# Substitutions in an antibody Fv against a DUF2789 protein

The target is a DUF2789 domain-containing protein from Pseudomonadota.

Target sequence: MEMMSEQKLTVEQAYRAMFYFLEHEYELTKSDELGGMLGSLSWQIWEGGHGPADPAAWQDWQDAVQKALTTNENAAPPDKQ

Starting Fv, numbered sequentially along each chain: VH: QVQLVQSGAEVKKPGASVKVSCKASGYTFLFYYIHWVRQAPGQGLEYMGWIFPYDGKTNYAQKFQGRVTMTRDTSISTVYMEVRRLRSDDTAVYYCATGYQNLGVWGQGTLVTVSS VL: DIVMTQSPSSLSASVGDRVTITCRASQNIDNYLHWYQHEPGKAPKLLIYAASNLQGGVTSRFSGSGSGTDFTLTISTLQPEDFATYYCLQDDSYPLTFGGGTKVDIK

Modelled complex:
Amino acid sequence: MEMMSEQKLTVEQAYRAMFYFLEHEYELTKSDELGGMLGSLSWQIWEGGHGPADPAAWQDWQDAVQKALTTNENAAPPDKQ
Amino acid sequence: QVQLVQSGAEVKKPGASVKVSCKASGYTFLFYYIHWVRQAPGQGLEYMGWIFPYDGKTNYAQKFQGRVTMTRDTSISTVYMEVRRLRSDDTAVYYCATGYQNLGVWGQGTLVTVSS
Amino acid sequence: DIVMTQSPSSLSASVGDRVTITCRASQNIDNYLHWYQHEPGKAPKLLIYAASNLQGGVTSRFSGSGSGTDFTLTISTLQPEDFATYYCLQDDSYPLTFGGGTKVDIK
């Protein structure tokens, strides 16, 4: 299905979308593990830059984006009903 | 809806301190910075610093280092900003603003008047 | 600190006029530039975020443009409710800094 999947995001916008998705799950579950994750992923502004509170998260995110761009793993749903 | 509600106006003498509260509602308080900004009479907006509610980390603009303390109480989704050793030029309206929605939501402002 | 130079500091205009306000950053801030409207006694109101995105609920008479160091806020057709002070804000790096403001007065 290729309908609205052509909407495009920058890498940073996609990060923000990922963050909002996890935030919603945190609100539903109140998971301590999700809370800790969201704390480390939250966007900071410091002298000379900005990015996730854990600076390694930005590189990890970029690696995930690259994997998504090069992977053709969109398999049919298991139930193919 | 997303809302920041601040404590009421205060009148202080030079040398005293003031503590302003900012209660957040309508969004996930923990994961967005709360920024503080003030405006003295006839002046522009002046940035003071931020607090991150999740861990309580703070960063104060250079001008306010040593005089400002920001804290939070996560159980009531509230941050506090205290200015010590007040001077007459600390007279201003003090605003909190959330990083949620691109600094789009601000408190109503708290007038702090410092006069002898 | 990043210095935000906003001009003009004030202007007089009539209802129906097209108004432009500029903001220049002392270094590249990409699109991390936001525009606010501020009336005395009220909280600042976000109009434009990330240089050119209209905030939800804001009239489309407002638009923003620019990137890097030079940014513009435009009011296409000035209305009575638009007489206020306007500020740019950068959040590219700490500390966050505002422009000096532009007061728009009725002529």

Every structure and outcome here comes from prediction, not from measurement.

## The heavy-chain aromatics

The first mutant is heavy-chain p.Phe31Tyr/p.Tyr54Ile. In CDR-H1, Phe31 nestles against the target's helical residues Phe19, Tyr26, Gly35, Leu38 and Gly39, while its backbone hydrogen-bonds to target Ser42. In CDR-H2, Tyr54 covers target Gly35 and Gly39. The modelled interface deteriorates sharply from the start, and no reliable pose emerges. Burying a hydroxyl or losing a flat ring over the glycines could be responsible.

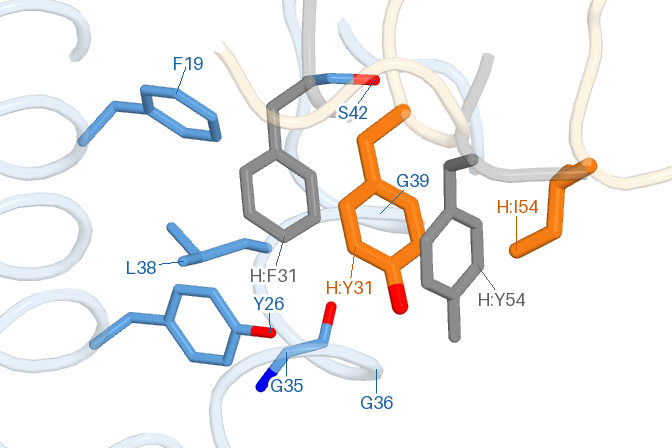
Heavy-chain p.Phe31Tyr/p.Tyr54Ile, with old side chains gray, new ones orange, and target residues, including Phe19, Tyr26 and Gly39, blue. Dashes in these pictures mark polar contacts in a single prediction; the text counts only contacts that most of the models share.

Next, heavy-chain p.Phe52Ile accompanies light-chain p.Asp91Ser. Phe52 in CDR-H2 rests on target Ser42, and Asp91 in CDR-L3 on target Ile45. The modelled interface deteriorates. The Fv's placement is uncertain, and the effects of the two substitutions cannot be separated.

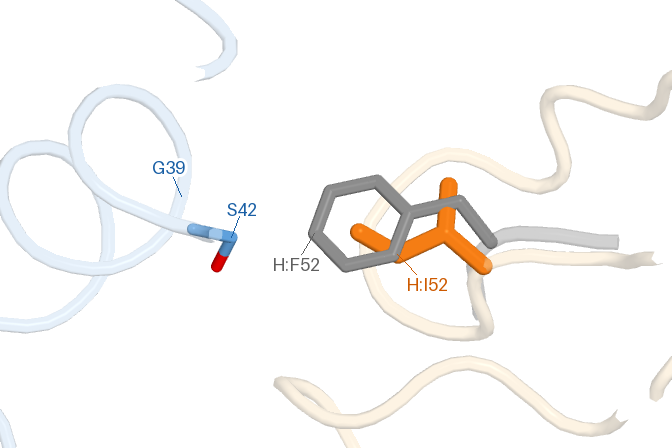
Heavy-chain p.Phe52Ile beside target Gly39 and Ser42.

Heavy-chain p.Phe31Leu changes only the ring lying among target Phe19, Tyr26 and Leu38. Again the modelled interface deteriorates, leaving no trustworthy pose. Leucine is also hydrophobic, so this site probably depends on shape as well.

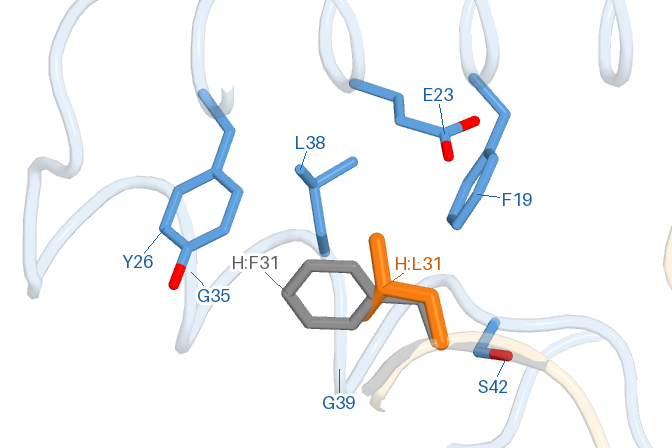
Heavy-chain p.Phe31Leu among target Phe19, Tyr26 and Leu38.

## The light-chain loops

In CDR-L1, Tyr32 hydrogen-bonds to target Glu12 and lies against both it and target His50. With light-chain p.Tyr32Arg, the modelled interface deteriorates. No dependable pose is available to explain why, but a positive charge near Glu12 apparently brings no automatic benefit.

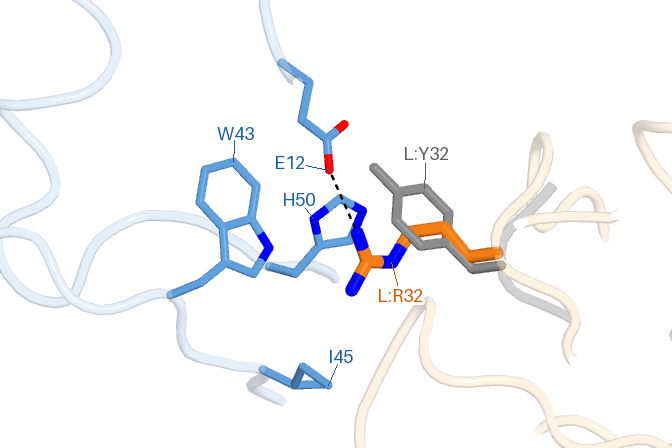
Light-chain p.Tyr32Arg near target Glu12 and His50.

Heavy-chain p.Tyr54Gly removes the ring over target Gly35 and Gly39. It comes with light-chain p.Tyr94Trp, which enlarges a CDR-L3 residue that touches target Ile45 and Trp46 and pairs backbone to backbone with the latter. Together they make the modelled interface deteriorate. The binding geometry is unresolved, and either lost packing or added bulk might be the cause.

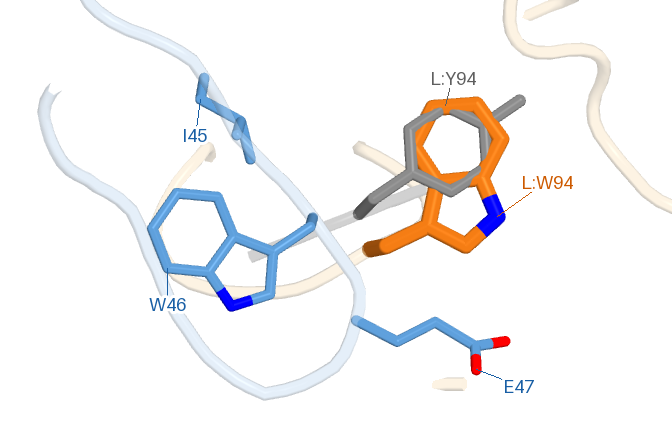
Light-chain p.Tyr94Trp, laid onto the earlier design's pose, with target Ile45, Trp46 and Glu47.

Light-chain p.Asp92Tyr/p.Ser93Asn alters CDR-L3 where Asp92 hydrogen-bonds to target His50 and Ser93 meets target Gly48. The modelled interface is essentially unchanged. Tyr92 leans on His50 and bonds to it through its own backbone, and light-chain Tyr32 also gains a bond to that histidine. Asn93 keeps the Gly48 contact and hydrogen-bonds to the backbone of target Gly49. These new bonds may only repay the cost of displacing water.

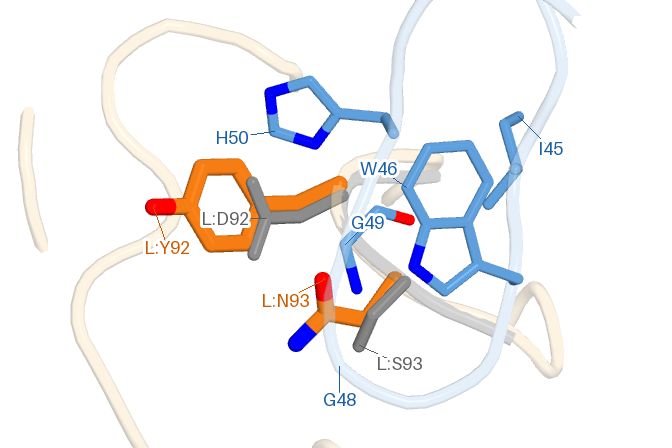
Light-chain p.Asp92Tyr/p.Ser93Asn alongside target Gly48, Gly49 and His50.

Light-chain p.Ser93Asn/p.Tyr94Gly replaces the serine on target Gly48 and the ring on target Ile45 and Trp46. The modelled interface holds level, so the start remains the best design so far. Asn93 bonds to the backbones of target Gly48 and Gly49, and target His50 gains bonds from light-chain Tyr32 and the light-chain Asp92 backbone. Gly94 loses the packing but retains the backbone pairing with Trp46. Either the ring is dispensable or the added bonds compensate.

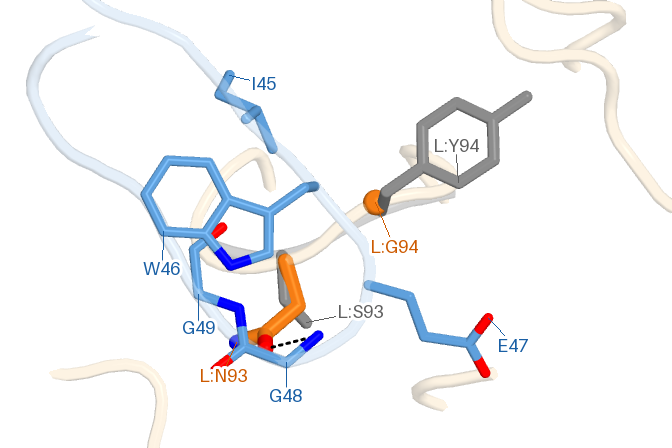
Light-chain p.Ser93Asn/p.Tyr94Gly along target Ile45 through Gly49.

## The helical glutamates and the Gly48 loop

Heavy-chain p.Thr28Val is paired with light-chain p.Ser93Arg. Thr28 in CDR-H1 hydrogen-bonds to target Glu23 and Glu27 and touches target Tyr26, while Ser93 sits on target Gly48. The modelled interface improves, and both substitutions carry forward. Val28 rests against the glutamates without hydrogen bonds, and Arg93 only grazes target Ile45, Trp46, Glu47 and Gly49. These contacts do not explain the gain, and neither substitution can take sole credit.

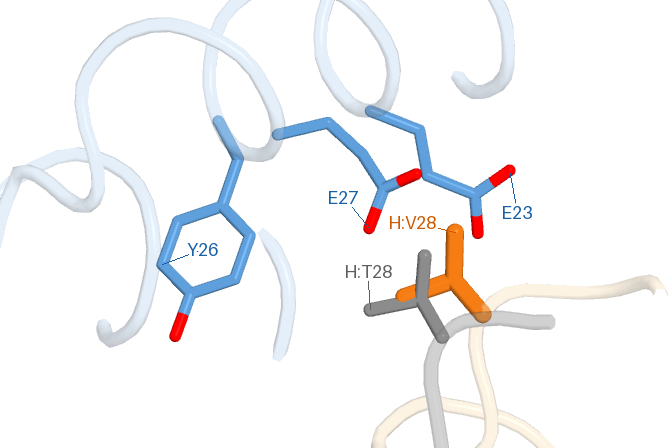
Heavy-chain p.Thr28Val facing target Glu23, Tyr26 and Glu27.

## CDR-H1 and CDR-H2, from helix to strand

In the best design so far, Tyr33 of CDR-H1 lies on target Gln44 and hydrogen-bonds to the backbone of target Ile45. Heavy-chain p.Tyr33Lys makes the modelled interface deteriorate, with no convincing pose. A long, charged side chain may be poorly suited to this uncharged stretch of strand.

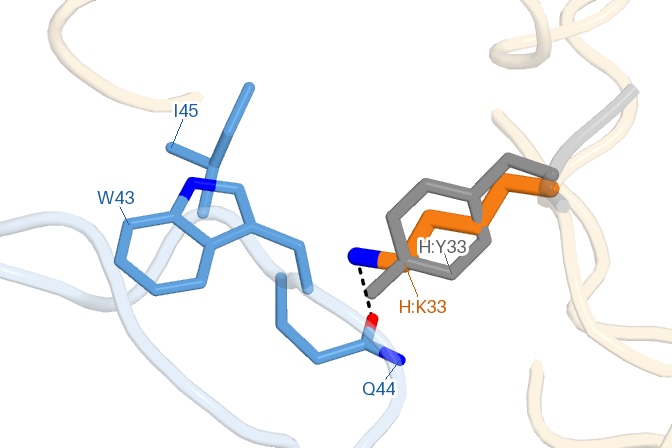
Heavy-chain p.Tyr33Lys by target Trp43, Gln44 and Ile45.

Heavy-chain p.Phe31Trp enlarges the ring that contacts target Phe19, Tyr26, Leu38 and the nearby glycines. The modelled interface deteriorates. The pose is uncertain, but the indole plausibly fits this space less well.

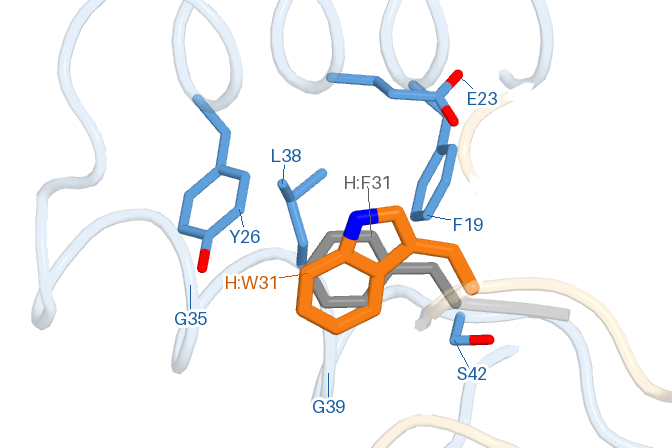
Heavy-chain p.Phe31Trp among target Phe19, Tyr26 and Leu38.

Heavy-chain p.Phe52Asn trades the ring on target Ser42 for a small amide. Here the modelled interface deteriorates severely, and the Fv cannot be placed reliably. The broad nonpolar face probably gives more support than its modest contact suggests.

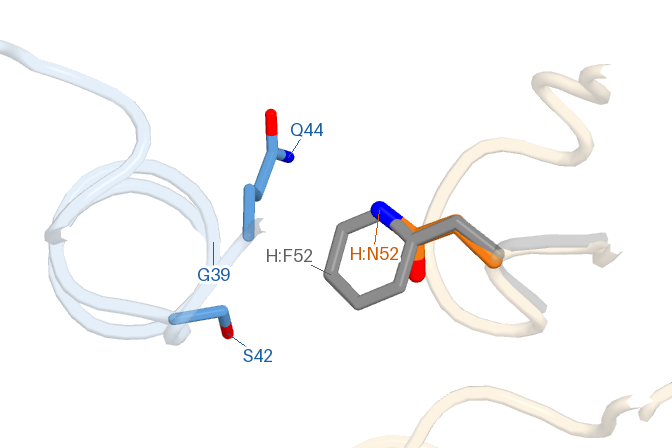
Heavy-chain p.Phe52Asn, laid onto the earlier design's pose, with target Gly39, Ser42 and Gln44.

Heavy-chain p.Tyr33Asn puts the same amide in place of the tyrosine touching target Gln44 and the Ile45 backbone. The modelled interface improves greatly, making this mutant the best design so far. Asn33 gives up the tyrosine's interactions and hydrogen-bonds to Gln44. A short, neutral amide likely complements glutamine, and may let the neighbouring loops settle more comfortably.

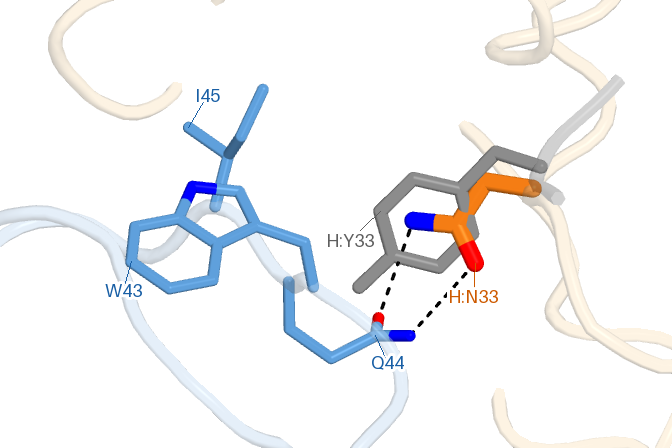
Heavy-chain p.Tyr33Asn by target Trp43, Gln44 and Ile45.

## CDR-L1 and CDR-H1

On this background, light-chain p.Tyr32Arg again replaces the tyrosine that bonds to target Glu12 and leans on target His50. This time the modelled interface stays about the same, and tyrosine is retained. Arg32 touches His50 but forms no salt bridge with Glu12. The substitutions already adopted may make the complex more tolerant of this change.

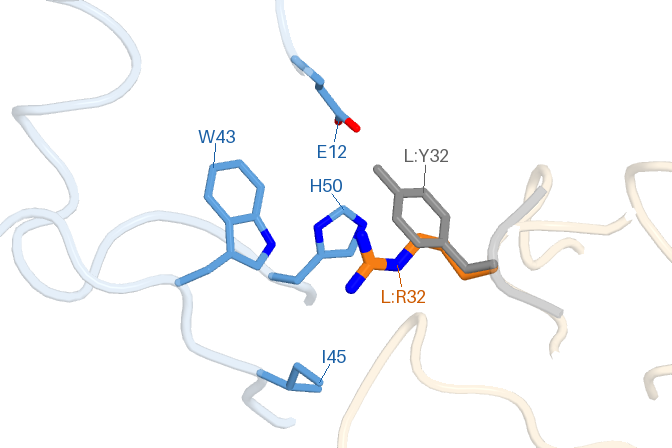
Light-chain p.Tyr32Arg with target Glu12, Trp43 and His50.

Heavy-chain p.Phe31Trp also returns, at the ring seated against the target's helices. The modelled interface deteriorates steeply. Trp31 keeps all of phenylalanine's partners and adds target Glu23, so the contacts alone do not account for the drop. A strained fit is one possibility.

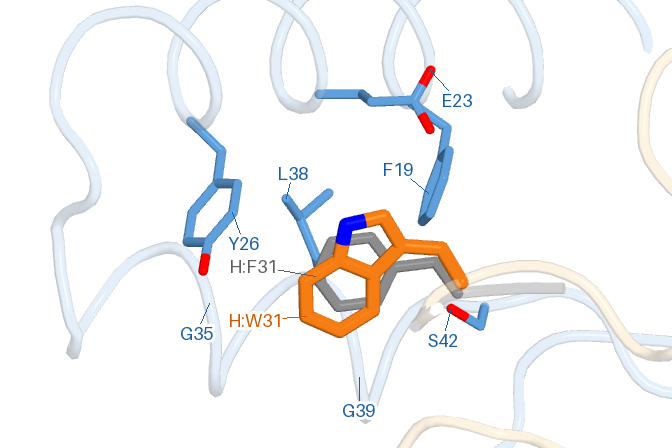
Heavy-chain p.Phe31Trp with target Phe19, Glu23 and Tyr26.

Heavy-chain p.Leu30Ala shortens a CDR-H1 residue that just brushes target Tyr26. In the same mutant, light-chain p.Tyr32Pro replaces the partner of target Glu12 and His50. The modelled interface deteriorates. Ala30 has no consistent target contact, while Pro32 loses the Glu12 bond and scarcely reaches His50. Lost packing or a reshaped loop could explain this, with either substitution contributing.

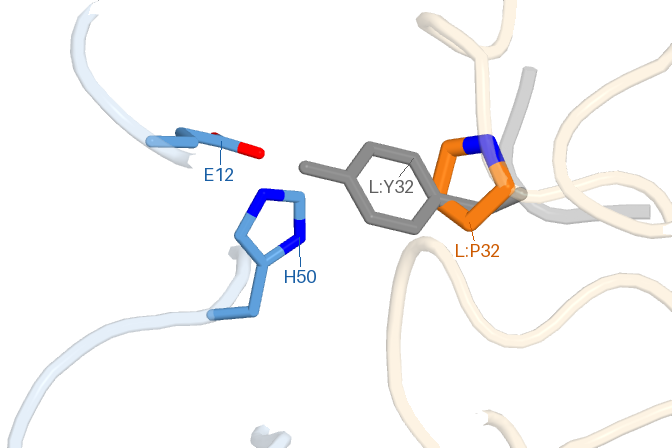
Light-chain p.Tyr32Pro near target Glu12 and His50.

## CDR-L3 and the target strands

Light-chain p.Tyr94Ser shrinks the side chain lying over target Ile45 and Trp46. The modelled interface improves, and the substitution is kept. Ser94 preserves the contact and backbone pairing with Trp46 and adds a hydrogen bond to the Ile45 backbone. Elsewhere, heavy-chain Tyr32 picks up contact with target Phe19. Serine's hydroxyl, held close to its own backbone, seems well placed to reach the strand.

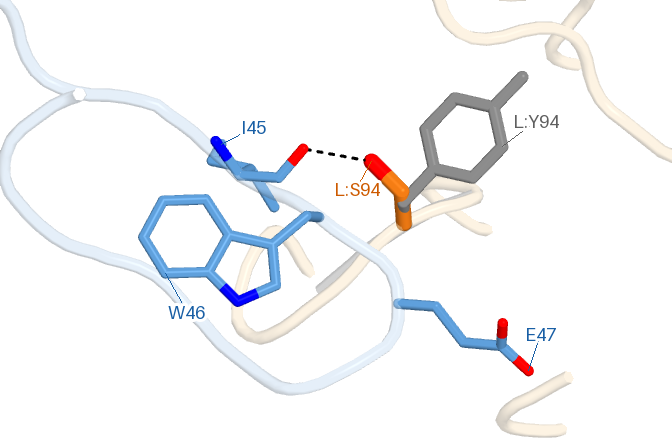
Light-chain p.Tyr94Ser alongside target Ile45, Trp46 and Glu47.

Light-chain p.Asp92Tyr, on its own, replaces the aspartate bonded to target His50. The modelled interface is about as good as before, so aspartate stays. Tyr92 rests on His50 and bonds to it through its own backbone, while light-chain Ser94 exchanges its hydrogen bond to target Ile45 for packing. The gains and losses may cancel.

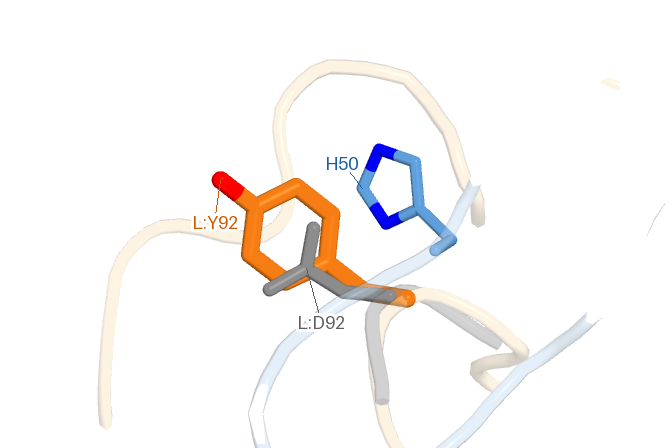
Light-chain p.Asp92Tyr beside target His50.

## The whole interface

The best design overall combines heavy-chain p.Thr28Val/p.Tyr33Asn with light-chain p.Ser93Arg/p.Tyr94Ser. Its modelled interface is greatly improved over the start and is predicted with confidence.

Final Fv: VH: QVQLVQSGAEVKKPGASVKVSCKASGYVFLFYNIHWVRQAPGQGLEYMGWIFPYDGKTNYAQKFQGRVTMTRDTSISTVYMEVRRLRSDDTAVYYCATGYQNLGVWGQGTLVTVSS VL: DIVMTQSPSSLSASVGDRVTITCRASQNIDNYLHWYQHEPGKAPKLLIYAASNLQGGVTSRFSGSGSGTDFTLTISTLQPEDFATYYCLQDDRSPLTFGGGTKVDIK

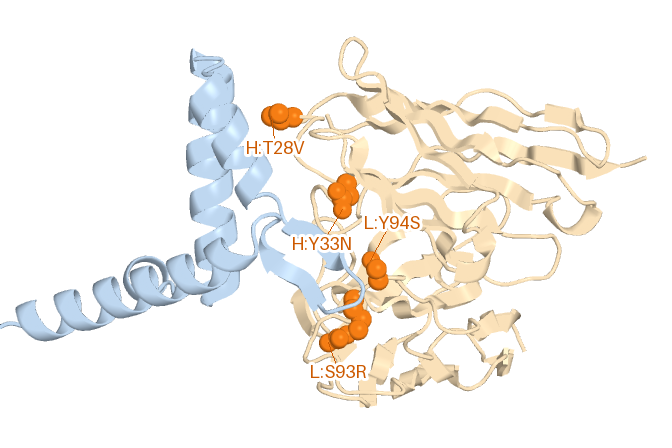
The final complex, with the target pale blue, the binder pale orange and side chains that differ from the start as orange spheres.

Against the target's helices and Ser42, the predictions favor aromatic rings. Heavy-chain position 31 does best with phenylalanine, ahead of leucine or tryptophan, and heavy-chain position 52 strongly prefers phenylalanine to asparagine. Heavy-chain Tyr32, on target Phe19 and Glu23, and heavy-chain Tyr54, on target Gly39, complete this patch, though neither is tested alone.

Along the target's strand, they favor short, neutral hydrogen-bonding side chains: heavy-chain Asn33 for target Gln44, and light-chain Ser94 for the backbone of target Ile45, supported by backbone pairing with target Trp46. Heavy-chain Val28 and light-chain Arg93 have support only as a pair. Near target Glu12 and His50, nothing tried beats light-chain Tyr32 and Asp92.

The predictions argue against resizing heavy-chain Phe31, removing the ring of heavy-chain Phe52, placing lysine at heavy-chain position 33, and assuming that extra contacts make a better interface.